# A nanobody against the GGDEF domain of VdcA

The surface covered by this nanobody lay on the GGDEF domain of the diguanylate cyclase VdcA from Vibrio cholerae serotype O1. It spanned helices, strands and loops, and mixed acidic and basic side chains with exposed nonpolar ones.

Target sequence: QQVSLIMLDIDHFKALNDNYGHLFGDQIIRAIAKRLQSLCRDGVTAYRYGGEEFALIAPHKSLRIARQFAESVRRSIEKLTVKDRRSGQSVGSITASFGVVEKIEGDSLESLIGRADGLLYEAKNLGRNRVMPL

Starting nanobody: DVQLVESGGGLVQPGGSLRLSCAASGFTSSLSRMGWFRQAPGKEREFIGAIRPNFSYAFYAVSVKGRFTISRDNSKNTLYLQMNSLRPEDTAVYYCAAAGLEGSGADNWAYWGQGTLVTVSS

Folding the sequences together gives this model.
Amino acid sequence: QQVSLIMLDIDHFKALNDNYGHLFGDQIIRAIAKRLQSLCRDGVTAYRYGGEEFALIAPHKSLRIARQFAESVRRSIEKLTVKDRRSGQSVGSITASFGVVEKIEGDSLESLIGRADGLLYEAKNLGRNRVMPL
Amino acid sequence: DVQLVESGGGLVQPGGSLRLSCAASGFTSSLSRMGWFRQAPGKEREFIGAIRPNFSYAFYAVSVKGRFTISRDNSKNTLYLQMNSLRPEDTAVYYCAAAGLEGSGADNWAYWGQGTLVTVSS
């Protein structure tokens, strides 16, 4: 069964919460969730996996196609403008980092997620706001 | 509210093995990942590997893959790093770290131990 997994994590989210408060952080989470739902098509589903982590499950998508989709999601998130309602001040670009894997023979759910985690961490280590693998 | 304490560091010869332990205490149900980092003198902190709660699968940096193994004992809230085939370039202070569930993610390791020194020298 061909399936790809995209794991993503909002860059610098703790700093956003610390600087602007949890209500603003929740606003960002909701904006990203809404954007993901609007972009998901052809059986792709989005899940909030953790605090600022999301998972996209892409049935019948190769690594190449899933990576292309993840890149389009990355660009869409980068274009979001979110304002602090109390001050009216725009926060700088919100970005996310992505790890993309295709299920291979022998993968369990844990190994698939773990492989995506590794690539996600690599994306952050290389400077964030990017999709891995290249 | 979460405390991490590493142990097991020391002096070891090249080719040798060492097992590090990280005891976690406090509100550990709030953790999303635990992992290991190291820092050699004059270098930036380097990620080694990490594991999610209730997973048996860990992921690793390329530099240590095949030589290092991460495991957990959930009954003891303890994370282990088994290091084999040690090399002088593995000399570093090794840190246990953990990420929380809220306001944290892969790049927000909120909790850190004090570190344990591993010296690999002939």
């Amino acid at each position: 069964q061909q399936v790809s997994l995209i794991m993503l994590d909002i860059d610098h989210f703790k700093a956003l919460n610390d600087n602007y408060g949890h209500l603003f952080g929740d606003q960002i989470i909701r904006a990203i969730a809404k954007r993901l739902q609007s972009l998901c098509r052809d059986g792709v589903t989005a899940y909030r996996y953790g605090g600022e982590e999301f998972a996209l499950i892409a049935p019948h998508k190769s690594l190449r196609i899933a990576r292309q989709f993840a890149e389009s999601v990355r660009r869409s998130i980068e274009k979001l403008t979110v304002k602090d309602r109390r001050s009216g001040q725009s926060v700088g670009s919100i970005t996310a980092s992505f790890g993309v894997v295709e299920k291979i023979e022998g993968d369990s759910l844990e190994s698939l997620i773990g492989r995506a985690d590794g690539l996600l961490y690599e994306a952050k280590n290389l400077g964030r706001n990017r999709v891995m693998p290249l | 509210d979460v405390q991490l304490v590493e142990s097991g560091g020391g002096l070891v010869q090249p080719g040798g093995s060492l097992r590090l332990s990280c005891a976690a205490s406090g509100f550990t149900s709030s953790l999303s990942r635990m992992g290991w980092f190291r820092q050699a003198p004059g270098k930036e902190r380097e990620f080694i590997g990490a594991i999610r709660p209730n997973f048996s699968y860990a992921f690793y940096a390329v530099s240590v893959k095949g030589r290092f193994t991460i495991s957990r004992d959930n009954s003891k809230n303890t994370l282990y790093l088994q290091m084999n085939s040690l090399r002088p370039e593995d000399t570093a202070v090794y840190y246990c770290a953990a990420a929380g569930l809220e306001g944290s993610g892969a790049d927000n390791w909120a909790y850190w131990g004090q570190g344990t020194l591993v010296t690999v020298s002939s």

All structures and effects on binding were computed from a model's assessment of the interface, rather than measured. Changes were always made in the binder, whose numbering is sequential and follows no antibody scheme.

## 1. Asn108→Gln

In the starting binder, Asn108 of CDR3 rested against target Lys14. With glutamine there, predicted binding was essentially unchanged. The longer amide met the same lysine and apparently added nothing, so the starting design remained the running best.

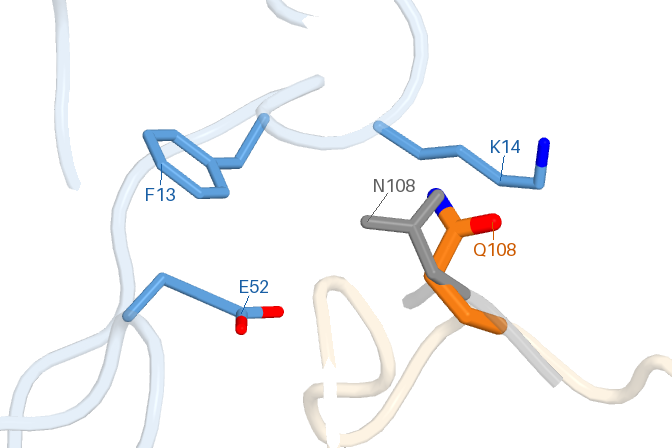
Asn108→Gln, with the old side chain in gray, the new in orange, and target Phe13, Lys14 and Glu52 in blue. Dashes in these pictures mark polar contacts in a single prediction; some don't hold up in repeat predictions, and the text doesn't count them.

## 2. Gly103→Phe

Gly103 in CDR3 only grazed target Phe13, Lys14, Asn17 and Glu52. Phenylalanine brought a large predicted gain, and this design became the running best.

The ring settled against target Phe13, Lys14, Asn17 and His22, while binder Ser104 gained a hydrogen bond to the backbone of target Gly51. The aromatic side chain probably buried a helical patch that glycine had left uncovered.

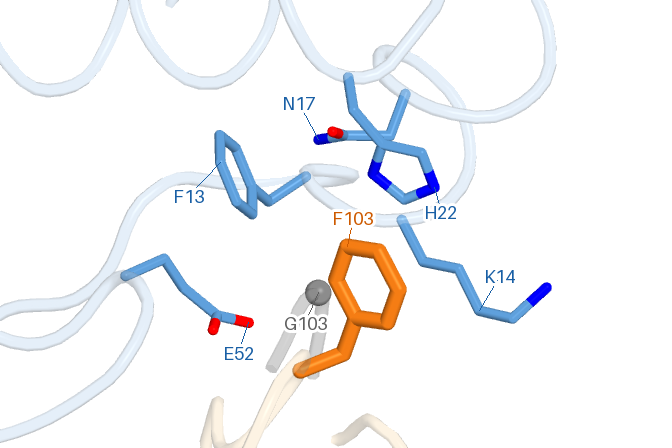
Gly103→Phe beside target Phe13, Lys14, Asn17 and His22.

## 3. Ala106→Tyr + Asp107→Tyr

In CDR3, Ala106 touched target Leu120 and Tyr121 and made a backbone hydrogen bond to Asp9. Binder Asp107 formed salt bridges with target Lys124 and Arg128. By the model, the double change was far less likely to bind, and it was dropped.

Tyr106 hydrogen-bonded to target Asp117 and Tyr107 to target Asn125, but the salt bridges disappeared. Lost charge pairing or added bulk could have been responsible.

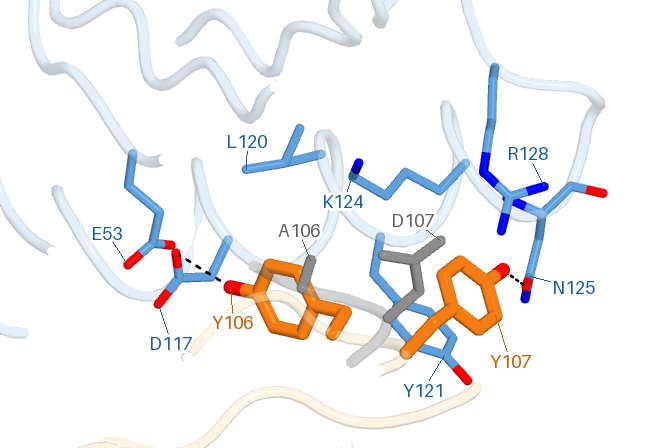
Ala106→Tyr + Asp107→Tyr among target Asp117, Tyr121, Lys124, Asn125 and Arg128.

## 4. Asn54→Ser + Phe55→Leu

In CDR2, Asn54 brushed target Glu110, and Phe55 lay against target Glu110 and Ile113. Predicted affinity decreased, leaving the running best as it was.

Ser54 made no stable contact, while Leu55 kept both partners. Binder Ser56 lost its backbone hydrogen bond to target Glu110, but other contacts appeared, and neither change could be singled out.

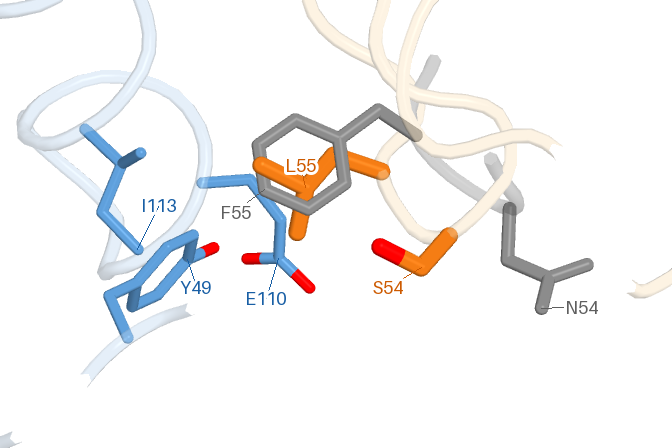
Asn54→Ser + Phe55→Leu near target Tyr49, Glu110 and Ile113.

## 5. Phe55→Arg

Binder Phe55, still against target Glu110 and Ile113, was next changed alone. The design was far inferior by the score and was discarded. Arginine formed a salt bridge with Glu110 but left Ile113, suggesting that an exposed ion pair could not replace nonpolar contact here.

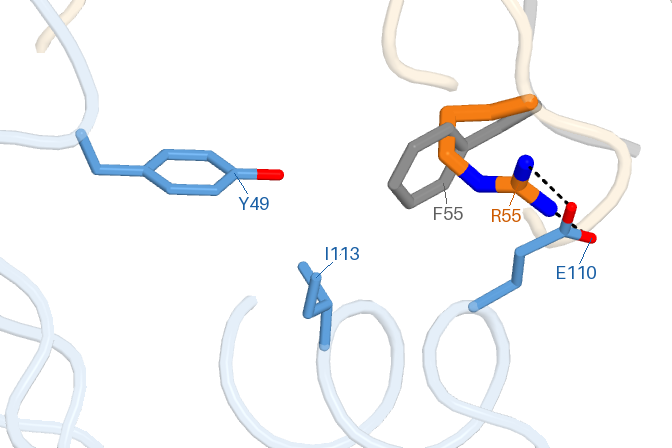
Phe55→Arg near target Tyr49, Glu110 and Ile113.

## 6. Tyr57→Glu + Phe103→Tyr

Tyr57 in CDR2 lay along target Glu110, Ser111 and Gly114, and binder Phe103 covered the patch around target Phe13. Predicted binding was reduced, and neither change was kept.

Glu57 made hydrogen bonds but placed a negative charge beside target Glu110. Tyr103 hydrogen-bonded to target Asn17 and lost His22. Either charge repulsion or the more polar ring may have contributed.

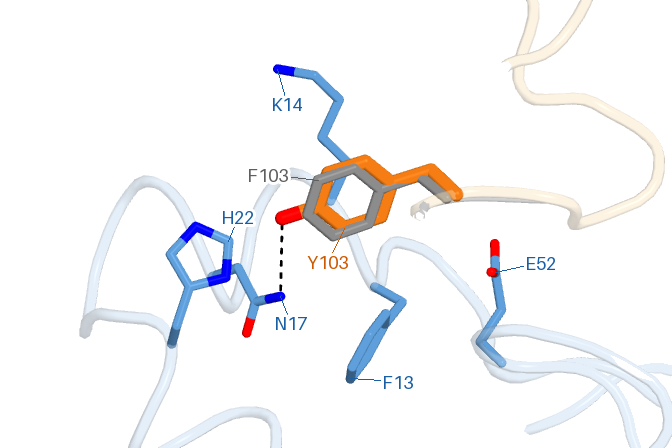
Phe103→Tyr beside target Phe13, Lys14, Asn17 and His22.

## 7. Arg33→Asn + Arg52→Trp

Arg33 in CDR1 and Arg52 in CDR2 each formed salt bridges with target Glu53 and Asp117, and Arg52 also touched target Tyr49 and Ile113. A large predicted loss followed, and the pair was rejected.

The model could not place this binder reliably, so its contacts were uncertain. Removing both positive charges from an acidic site was a plausible cause, as was the bulk of tryptophan.

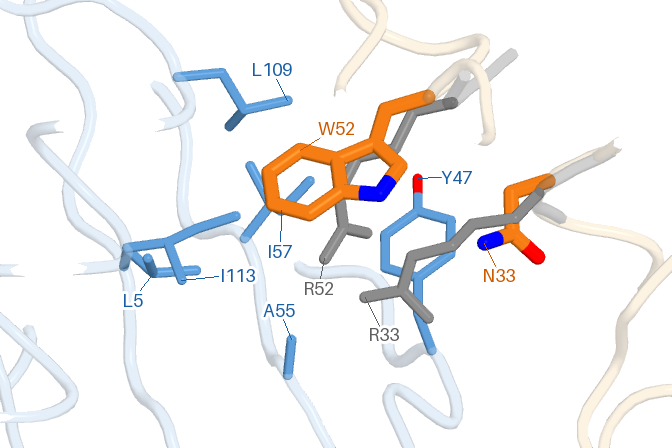
Arg33→Asn + Arg52→Trp, with the old binder laid onto the new pose, near target Tyr47, Leu109 and Ile113.

## 8. Phe55→Leu + Ala99→Ile

Binder Phe55 contacted target Glu110 and Ile113, whereas Ala99 in CDR3 had no lasting partner on the target. Predicted binding improved slightly, and both changes entered the running best.

Leu55 retained the ring's partners, and Ile99 still made no stable contact. Because design 4 also carried Leu55, the difference presumably lay at binder position 54 or 99, but the contacts did not explain it.

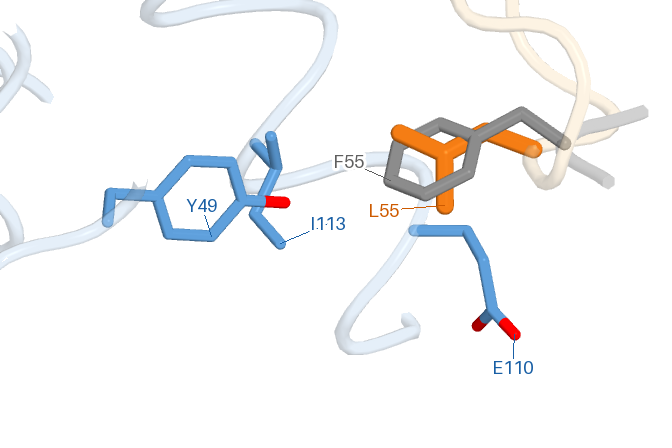
Phe55→Leu near target Tyr49, Glu110 and Ile113.

## 9. Ser32→Gly

Ser32 in CDR1 did not engage the target consistently. Predicted affinity stayed about level, and serine was retained. Glycine found no partner either, as might be expected of a position outside the interface.

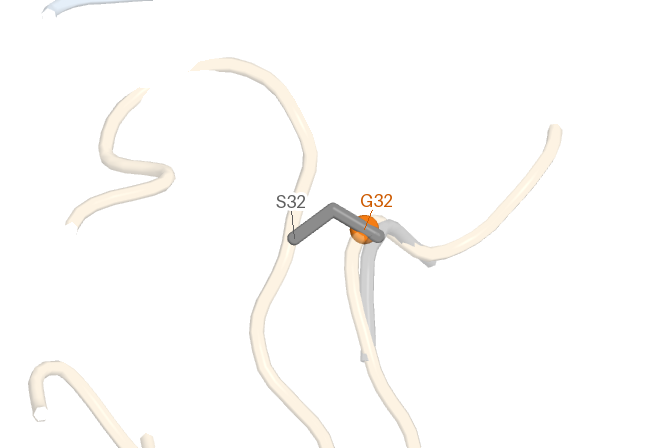
Ser32→Gly, with no target residue close enough to be drawn.

## 10. Tyr57→Glu + Asp107→Glu

Binder Tyr57 now rested on target Ser111, Gly114 and Arg115, while binder Asp107 paired with target Lys124 and Arg128. The model rated this design much less likely to bind, and it was set aside.

No dependable pose emerged. Glu57 may have been repelled by target Glu110, and the longer acid at 107 may have fitted poorly, but the effects were not separated.

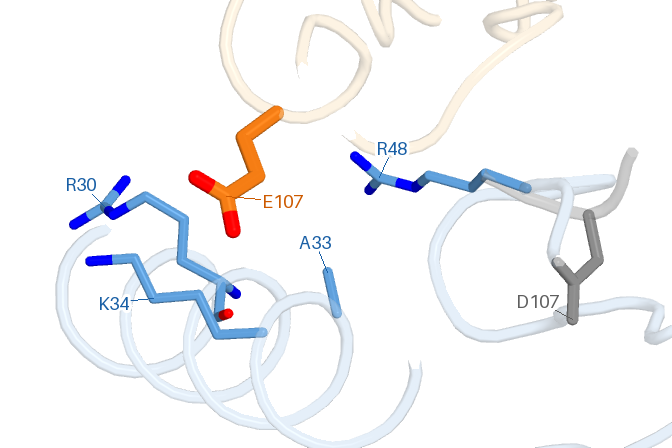
Asp107→Glu, with the old binder laid onto the new pose, near target Arg30, Lys34 and Arg48.

## 11. Phe103→Gly + Asn108→Asp

Binder Phe103 covered target Phe13, Lys14, Asn17 and His22, and binder Asn108 touched the same lysine. Predicted affinity decreased sharply, so the running best stood.

Gly103 made a backbone hydrogen bond to target Glu52, and Asp108 a salt bridge with target Arg128, while binder Ser104 lost hydrogen bonds. Given design 2, removal of the ring was probably the main cost.

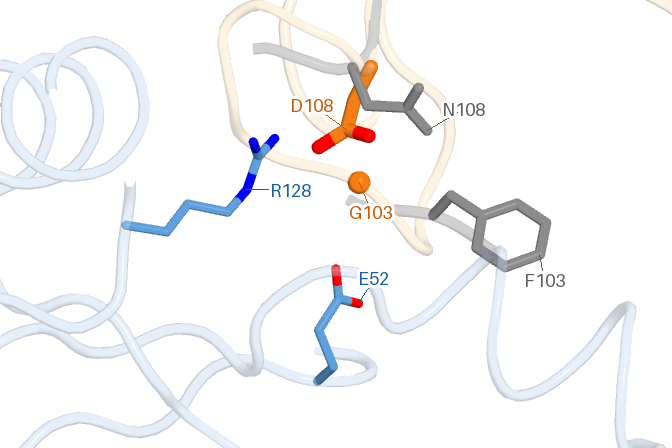
Phe103→Gly + Asn108→Asp, with the old binder laid onto the new pose, near target Glu52 and Arg128.

## 12. Tyr57→Thr + Phe59→Asn

These CDR2 rings lined a target helix, Tyr57 over its Ser111, Gly114 and Arg115, and Phe59 over its Asp117, Gly118 and Tyr121. The design was inferior by the score and was not kept.

Thr57 reached only Ser111, and Asn59 only Gly118. Glycines leave a helix face flat, and broad rings probably covered it better than short polar side chains.

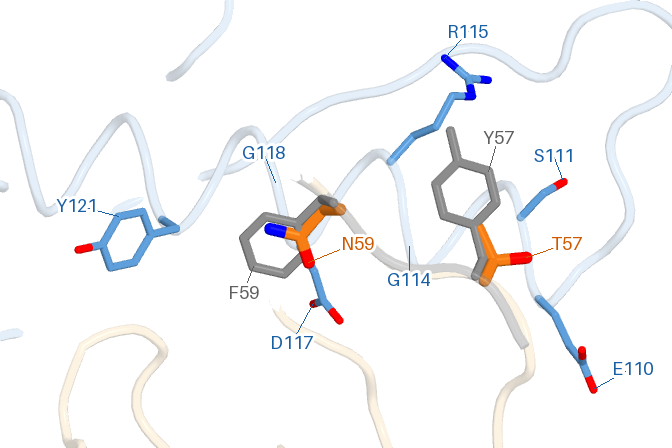
Tyr57→Thr + Phe59→Asn along target Ser111, Gly114, Gly118 and Tyr121.

## 13. Glu102→Gln + Phe103→Asn

Glu102 in CDR3 skimmed target His22, Gly51 and Glu52, while its neighbor Phe103 occupied the patch around target Phe13. Predicted binding was greatly reduced, and both changes were dropped.

Gln102 remained peripheral. Asn103 touched target Lys14 and hydrogen-bonded to Asn17 but lost Phe13 and His22. This again pointed to the ring, although removing the charge at 102 may also have mattered.

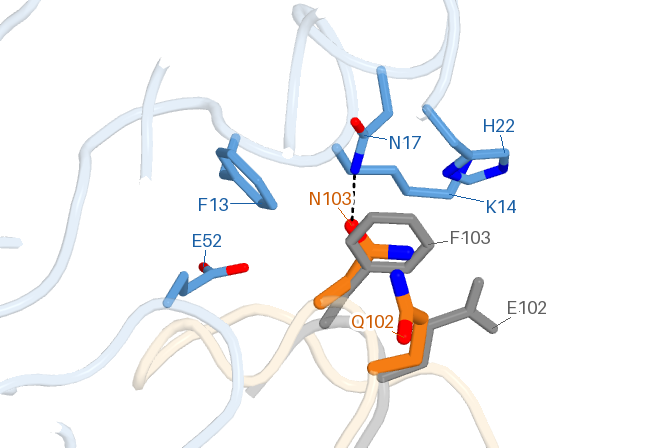
Glu102→Gln + Phe103→Asn beside target Phe13, Lys14, Asn17 and His22.

## 14. Arg33→Lys

In the running best, binder Arg33 formed a salt bridge with target Glu53. Lysine was about equal by the score and was not adopted. It preserved the bridge, suggesting that either positive side chain could serve.

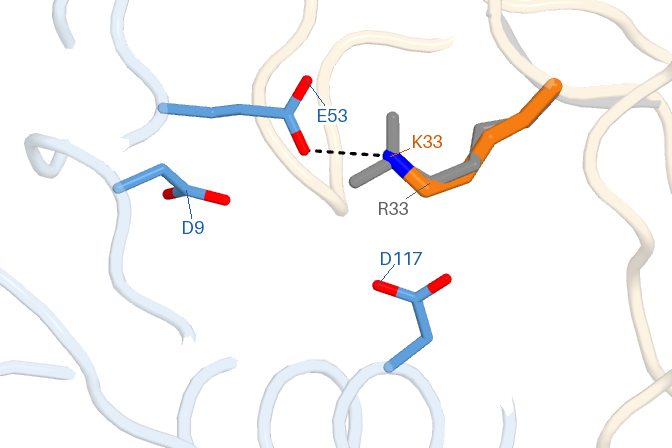
Arg33→Lys near target Asp9, Glu53 and Asp117.

## 15. Arg33→Lys + Ala106→Leu

Binder Arg33 paired with target Glu53, and binder Ala106 touched target Leu120 and Lys124, its backbone hydrogen-bonded to Asp9. A slight predicted gain made this design the running best.

Those contacts survived, and Leu106 also reached target Tyr121. Since Lys33 alone had been neutral, the gain probably came from leucine's fuller nonpolar packing.

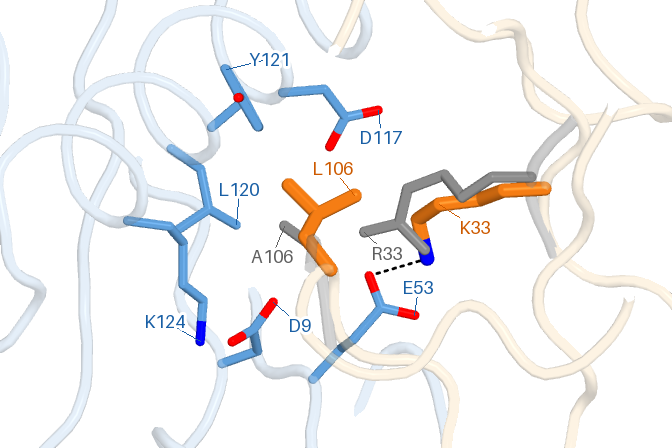
Arg33→Lys + Ala106→Leu among target Glu53, Leu120, Tyr121 and Lys124.

## What the target wants from a binder

The best design overall carried Arg33→Lys + Phe55→Leu + Ala99→Ile + Gly103→Phe + Ala106→Leu. Its predicted binding was much improved over the start, and its interface was modelled with confidence.

Final sequence: DVQLVESGGGLVQPGGSLRLSCAASGFTSSLSKMGWFRQAPGKEREFIGAIRPNLSYAFYAVSVKGRFTISRDNSKNTLYLQMNSLRPEDTAVYYCAAIGLEFSGLDNWAYWGQGTLVTVSS

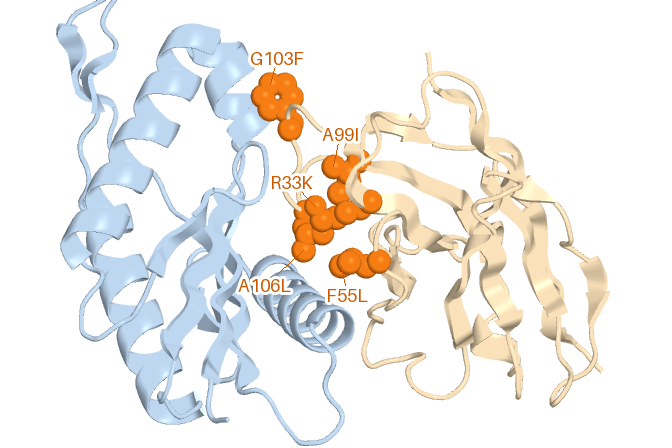
The final complex, with the target in pale blue, the binder in pale orange, and side chains that differ from the start as orange spheres.

The predictions most clearly favored phenylalanine at binder position 103, against target Phe13, Lys14 and Asn17. They also favored a nonpolar residue at 55 against target Ile113 and, modestly, leucine at 106 against target Leu120 and Tyr121. Backbone hydrogen bonds from binder residues 104 to 106 tied CDR3 to target Glu52 and Asp9.

Mostly on the evidence of paired changes, they favored binder rings at 57 and 59 over the helix glycines, positive charges at 33 and 52 facing the acidic site of target Glu53 and Asp117, and aspartate at 107 facing target Lys124 and Arg128.

They disfavored designs that shrank the rings at 57, 59 or 103, removed those charge pairs, or placed arginine at 55 or glutamate at 57. New hydrogen bonds and salt bridges did not compensate for lost packing in these predictions.